The starting design is an 80-residue minibinder whose helices lie against the small subunit of phosphomevalonate dehydratase from TACK group archaea.

Target: MRLRCRRVVGGRGEGEAVVSKKPLSFLEGVDVKTGVIIDPELEAVGETVSGKVLVFPWCRGSTVGTYAIYGLASNGVAPSAMVCVEADIVSAVGCAMAGIPLVHRVERNPLTVIRSGDYVVVDADRGVVEVMSRRLGKRSRRL

Starting binder: MKFSESSEELEEEVEKSFGDQFKKLRPKFKDEKQFKRKISEIGRVIEDLAEESGLSEEYAEVIMNMFENLFSEQWKKNKQ

The binder's first two helices meet the target around Tyr67, while its third and fourth cover a hydrophobic stretch from target Ile89 to Met97. All structures and binding changes here are computed, not measured. Each mutant is made from, and compared with, the best design so far.

## Mutant 1

Q: Tell me what lysine 38 to glutamate, glutamate 52 to aspartate and isoleucine 63 to valine do to affinity. The originals respectively hydrogen-bond to target Ala96's backbone, salt-bridge to target Arg6 and touch target Ile89 and Val93.

A: They lower predicted affinity sharply, leaving no reliable pose. Charge reversal and shorter side chains may weaken several contacts together.

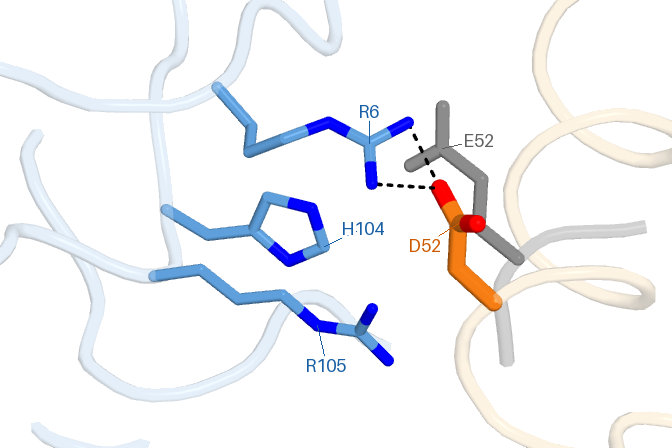
Glutamate 52 to aspartate (old side chain gray, new orange), with target Arg6, His104 and Arg105 in blue. Only one of the repeated predictions is pictured each time, with dashes for its possible hydrogen bonds; the text counts only contacts that most of the models share.

## Mutant 2

Q: Do lysine 38 to serine and glutamate 52 to aspartate, at those same links to target Ala96 and Arg6, improve or worsen binding?

A: They worsen predicted binding, and the pose is uncertain. Both replacements may be too short to reach their partners.

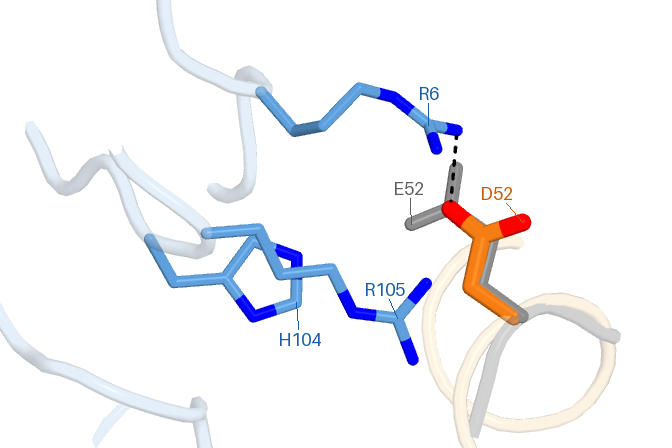
Glutamate 52 to aspartate, with target Arg6 and Arg105.

## Mutant 3

Q: Tighter or looser after lysine 38 to arginine and valine 45 to alanine? Both originals contact target Ala96, and the valine also meets target Val9 and Ala92.

A: Looser, the model predicts, without a dependable pose. Alanine may underfill a hydrophobic space, though arginine could also be responsible.

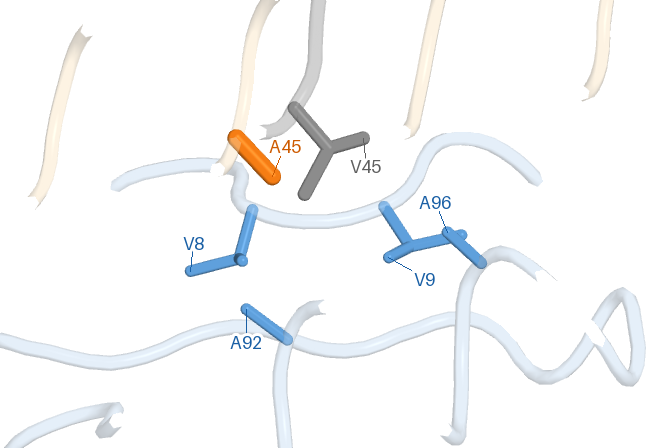
Valine 45 to alanine, with target Val9, Ala92 and Ala96.

## Mutant 4

Q: What do proline 27 to asparagine and tyrosine 59 to isoleucine do to affinity? The proline rests on target Tyr70; the tyrosine has no consistent target partner.

A: They lower modelled affinity. No clear pose emerges, but losing proline's rigid ring may loosen its loop.

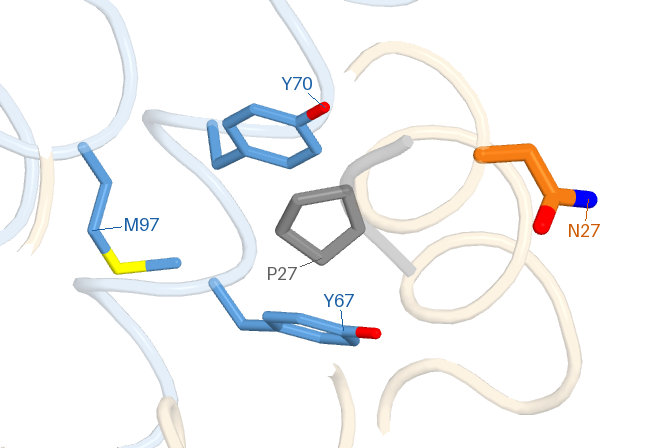
Proline 27 to asparagine, overlaid on the earlier pose, with target Tyr67 and Tyr70.

## Mutant 5

Q: Do phenylalanine 18 to glutamine, leucine 25 to phenylalanine, proline 27 to leucine and leucine 49 to alanine improve or worsen binding? The first three positions line the target's Val64 to Gly71 stretch; the fourth touches target Ala87 and Ile89.

A: They worsen predicted binding, with placement unresolved. Polar glutamine and small alanine plausibly sacrifice hydrophobic packing.

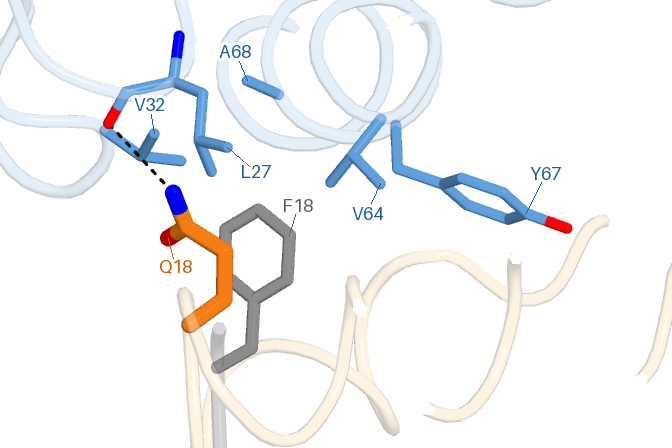
Phenylalanine 18 to glutamine, with target Leu27, Val64 and Tyr67.

## Mutant 6

Q: Tighter or looser after glutamate 52 to leucine, serine 53 to tryptophan and phenylalanine 71 to tyrosine? The originals respectively pair with target Arg6, graze target His104 and cover target Met97.

A: Much looser by prediction, with no trustworthy pose. Leucine cannot keep the salt bridge, and tryptophan may crowd its surroundings.

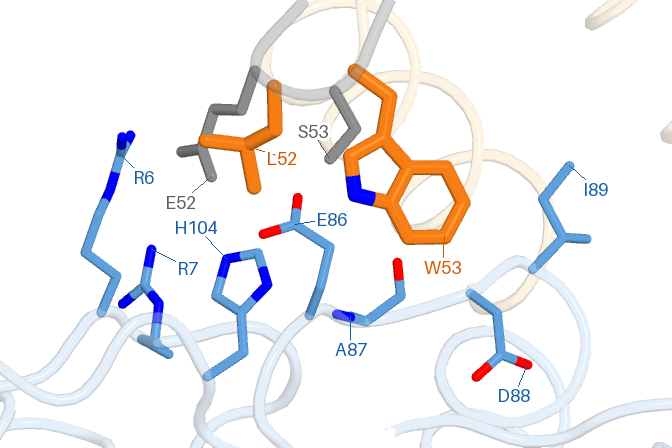
Serine 53 to tryptophan and glutamate 52 to leucine, with target Arg6, Glu86 and His104.

## Mutant 7

Q: Tell me what phenylalanine 22 to leucine and valine 45 to glycine do to affinity. The ring meets target Tyr67, and the valine target Val9, Ala92 and Ala96.

A: They greatly lower expected affinity. The pose is unsettled, but glycine probably leaves a gap and destabilizes the third helix.

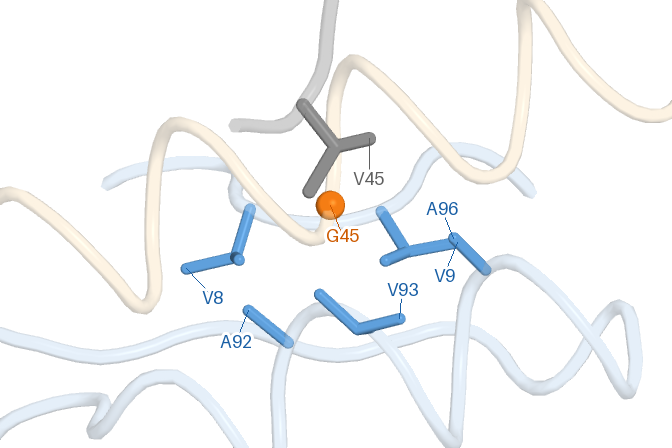
Valine 45 to glycine, overlaid on the earlier pose, with target Val9, Ala92 and Ala96.

## Mutant 8

Q: Do phenylalanine 18 to methionine, leucine 25 to threonine, leucine 49 to valine and phenylalanine 71 to leucine improve or worsen binding? The originals' target partners include Tyr67, Gly71, Ile89 and Met97, respectively.

A: They improve predicted binding, and all four carry forward. Binder Met18 keeps target Val64, Tyr67 and Ala68 but releases Leu27. The threonine stays on target Gly71, the valine adds target Asp88, and binder Leu71 only grazes target Tyr67. Binder Glu52 gains a salt bridge to target Arg105. Smaller side chains may let the helices settle differently, though no single swap can be credited.

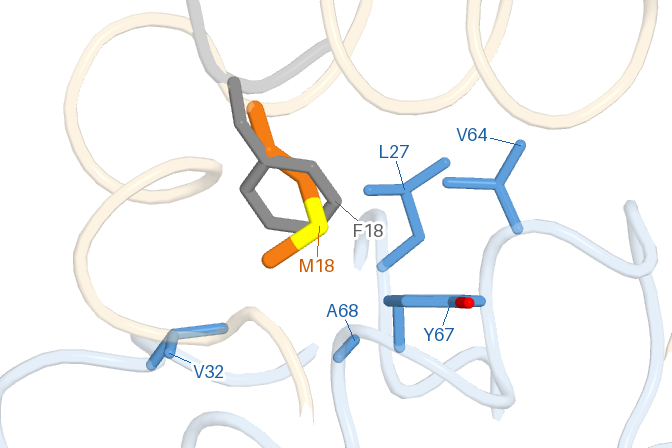
Phenylalanine 18 to methionine, with target Val64, Tyr67 and Ala68.

## Mutant 9

Q: Tighter or looser after methionine 1 to histidine, valine 45 to methionine and leucine 70 to methionine? The originals respectively graze target Gly61, nestle among target Val8, Ala92 and Val93, and touch target Tyr67.

A: Far looser in the model, which cannot place the binder reliably. Methionine may be too long for position 45.

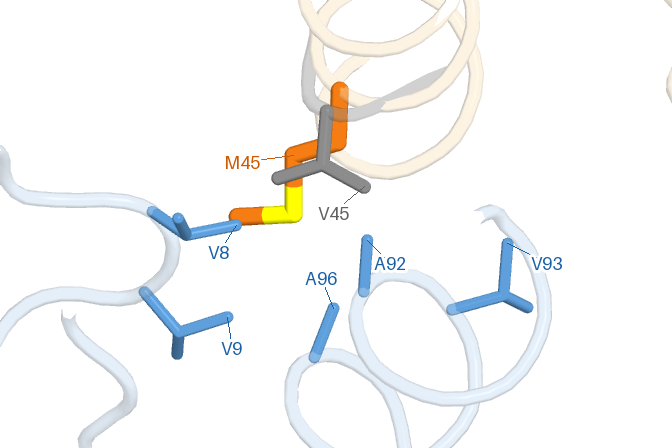
Valine 45 to methionine, with target Val8, Ala92 and Val93.

## Mutant 10

Q: What do methionine 1 to tyrosine and glutamate 52 to arginine do to affinity? The methionine brushes target Gly61; the glutamate bridges target Arg6 and Arg105.

A: They lower predicted affinity steeply, with no convincing pose. A positive charge facing two arginines is the likely problem.

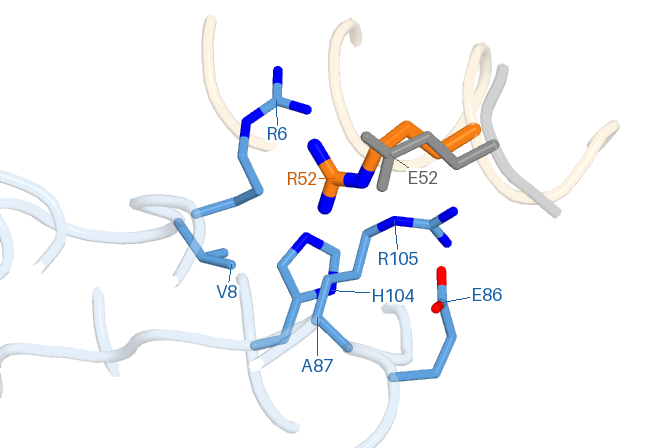
Glutamate 52 to arginine, with target Arg6, His104 and Arg105.

## Mutant 11

Q: Do glutamate 13 to leucine, glutamate 41 to glutamine and glutamine 74 to methionine improve or worsen binding? The originals respectively skim target Val64, touch target Ala96 and hydrogen-bond to target Tyr67.

A: They worsen computed binding. The first two contacts persist, but methionine trades the hydrogen bond for packing, and binder Val45 loses target Val93. Either loss might contribute.

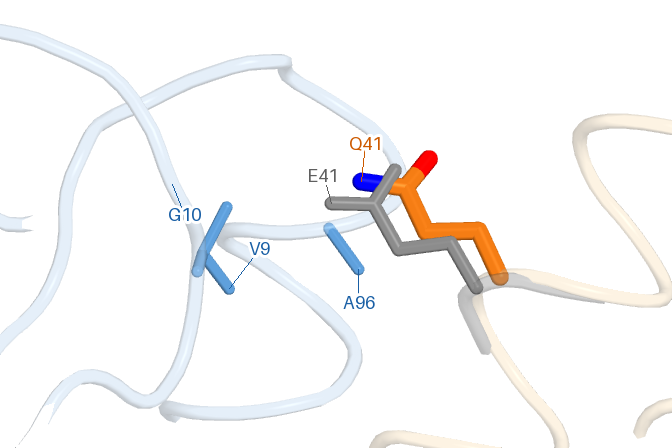
Glutamate 41 to glutamine, with target Val9, Gly10 and Ala96.

## Mutant 12

Q: Tighter or looser after glutamate 11 to alanine and aspartate 48 to leucine? Neither acid consistently touches the target.

A: Tighter, by prediction, and both swaps stay. Binder Ala11 remains off the interface, while binder Leu48 reaches target Val8. Binder Arg44 now hydrogen-bonds to that valine's backbone, and binder Val45 picks up target Ala96. Leucine plausibly extends the third helix's hydrophobic face onto the target's strand.

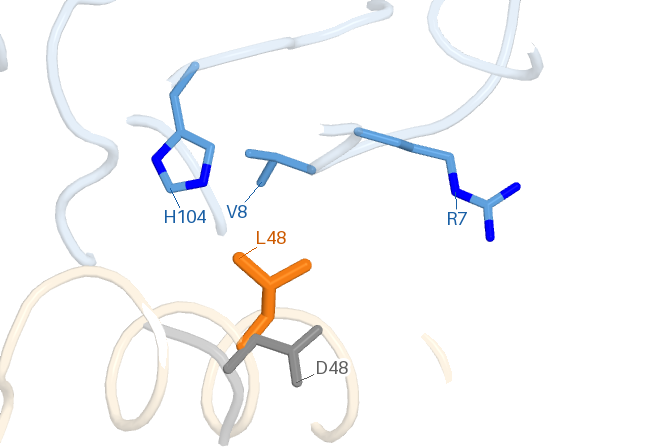
Aspartate 48 to leucine, with target Arg7, Val8 and His104.

## Mutant 13

Q: Tell me what lysine 28 to valine, arginine 44 to phenylalanine, valine 45 to leucine and isoleucine 46 to valine do to affinity. The lysine grazes target Tyr70, the arginine bonds to target Val8 near the like-charged Arg7, and the other two share target Val93.

A: They lower predicted affinity greatly, and the pose becomes doubtful. Any relief from charge repulsion may be outweighed by a lost hydrogen bond and disturbed packing.

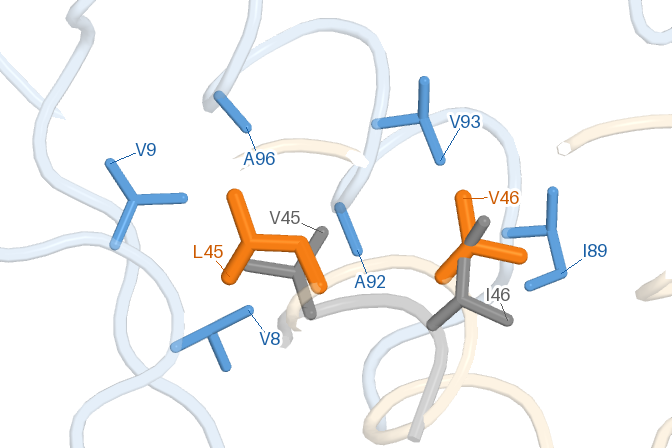
Valine 45 to leucine and isoleucine 46 to valine, overlaid on the earlier pose, with target Val8, Ile89 and Val93.

## Mutant 14

Q: Do methionine 18 to leucine, threonine 25 to valine and valine 49 to isoleucine improve or worsen binding? On the target, the originals respectively touch Val64, Tyr67 and Ala68; Gly71 and Ser74; and Ala87 through Ile89.

A: They worsen modelled binding severely. With no secure pose, contacts cannot explain why such conservative swaps cost so much.

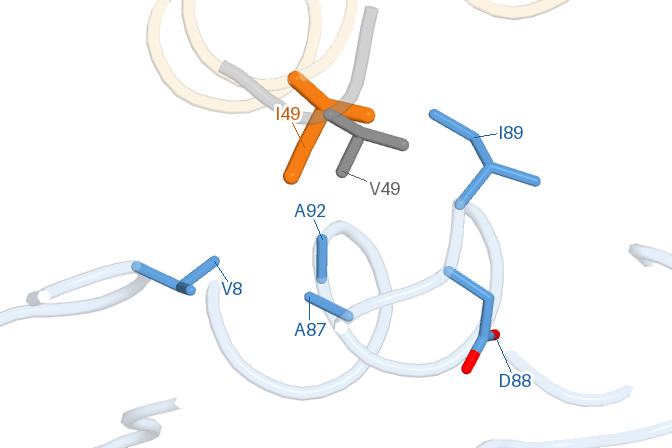
Valine 49 to isoleucine, with target Ala87, Asp88 and Ile89.

## Mutant 15

Q: Tighter or looser after glutamine 21 to isoleucine, isoleucine 46 to tyrosine, leucine 48 to methionine and phenylalanine 67 to leucine? The originals' respective target partners are Lys33; Ile89 and Val93; Val8; and Thr66 and Val93.

A: Much looser is the prediction, with placement unclear. Tyrosine may crowd target Val93 while leucine leaves space nearby.

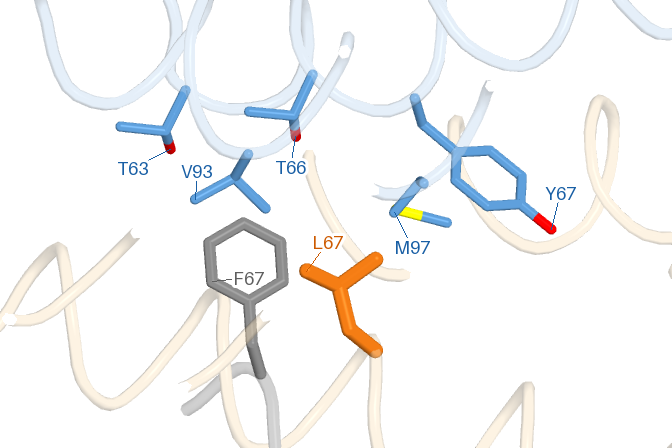
Phenylalanine 67 to leucine, with target Thr66, Val93 and Met97.

## Mutant 16

Q: What do phenylalanine 3 to leucine and valine 14 to leucine do to affinity? The ring lies on target Thr63, and the valine on target Val64 and Tyr67.

A: They raise predicted affinity, and both are kept. Binder Leu3 adds target Ile89, while binder Leu14 retains its partners. Target Thr63 gains a backbone hydrogen bond with binder Ser4 and contact with binder Phe67, and binder Met1 reaches target Arg60. A better-seated N-terminal loop may outweigh packing lost at binder Met18 and Ile63.

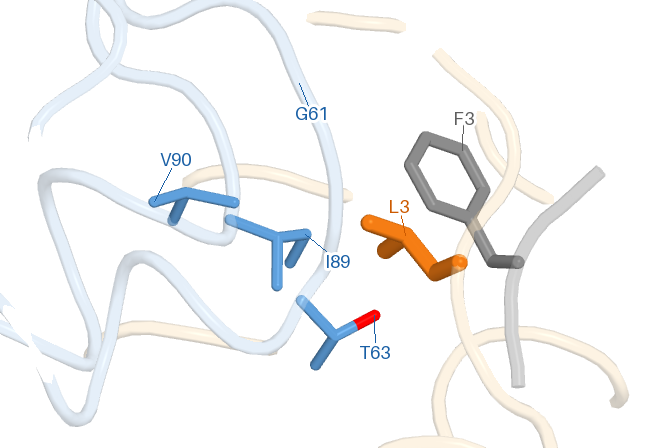
Phenylalanine 3 to leucine, with target Thr63 and Ile89.

## Mutant 17

Q: Do valine 49 to isoleucine, methionine 64 to lysine and glutamine 74 to aspartate improve or worsen binding? The valine touches target Ala87 through Ile89, the methionine has no regular target partner, and the glutamine hydrogen-bonds to target Tyr67.

A: They improve predicted binding, and all three stay. Binder Ile49 adds target Ala92, perhaps filling spare room, although binder Leu55 releases target Ile89. Neither new charged residue holds a target contact, so the glutamine's hydrogen bond appears dispensable. Mutant 14 shared the isoleucine, suggesting its loss came from its other swaps or its different background.

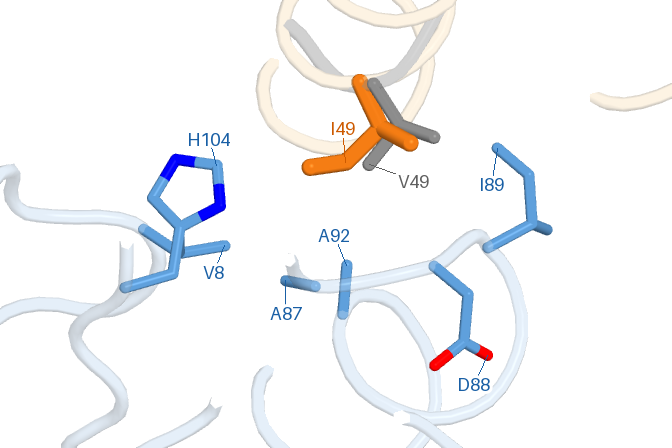
Valine 49 to isoleucine, with target Ala87, Ile89 and Ala92.

## The resulting design

Mutant 17, which also carries the swaps of mutants 8, 12 and 16, is the overall best and is predicted to bind far better than the start.

Final binder: MKLSESSEELAEELEKSMGDQFKKTRPKFKDEKQFKRKISEIGRVIELIAEESGLSEEYAEVIKNMFENLLSEDWKKNKQ

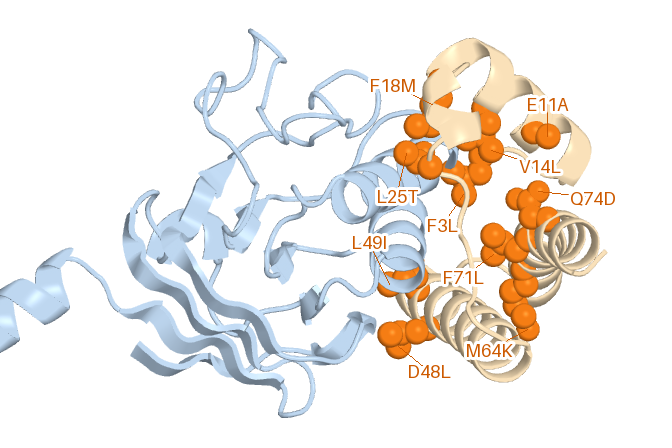
The final complex, with the target pale blue, the binder pale orange and side chains changed from the start as orange spheres.

The predictions favor a closely fitted hydrophobic face, though grouped swaps make each preference an inference. On the binder's third helix, Val45, Ile46, Leu48 and Ile49 cover target Val8 and the Ala87 to Ala96 stretch. Binder Leu3, Leu14, Met18, Phe22, Phe67 and Leu70 supply aliphatic and aromatic packing around target Thr63 to Tyr67, with small Thr25 and rigid Pro27 in the binder's adjoining loop.

They also favor polar anchors: glutamate at binder position 52 for target Arg6 and Arg105, and the long hydrogen-bond donors Lys38 and Arg44 on the binder for the target's backbone. They argue against shortening, neutralizing or reversing the acid at 52, and against shrinking or enlarging binder Val45, since every mutant containing such a swap is predicted to bind worse.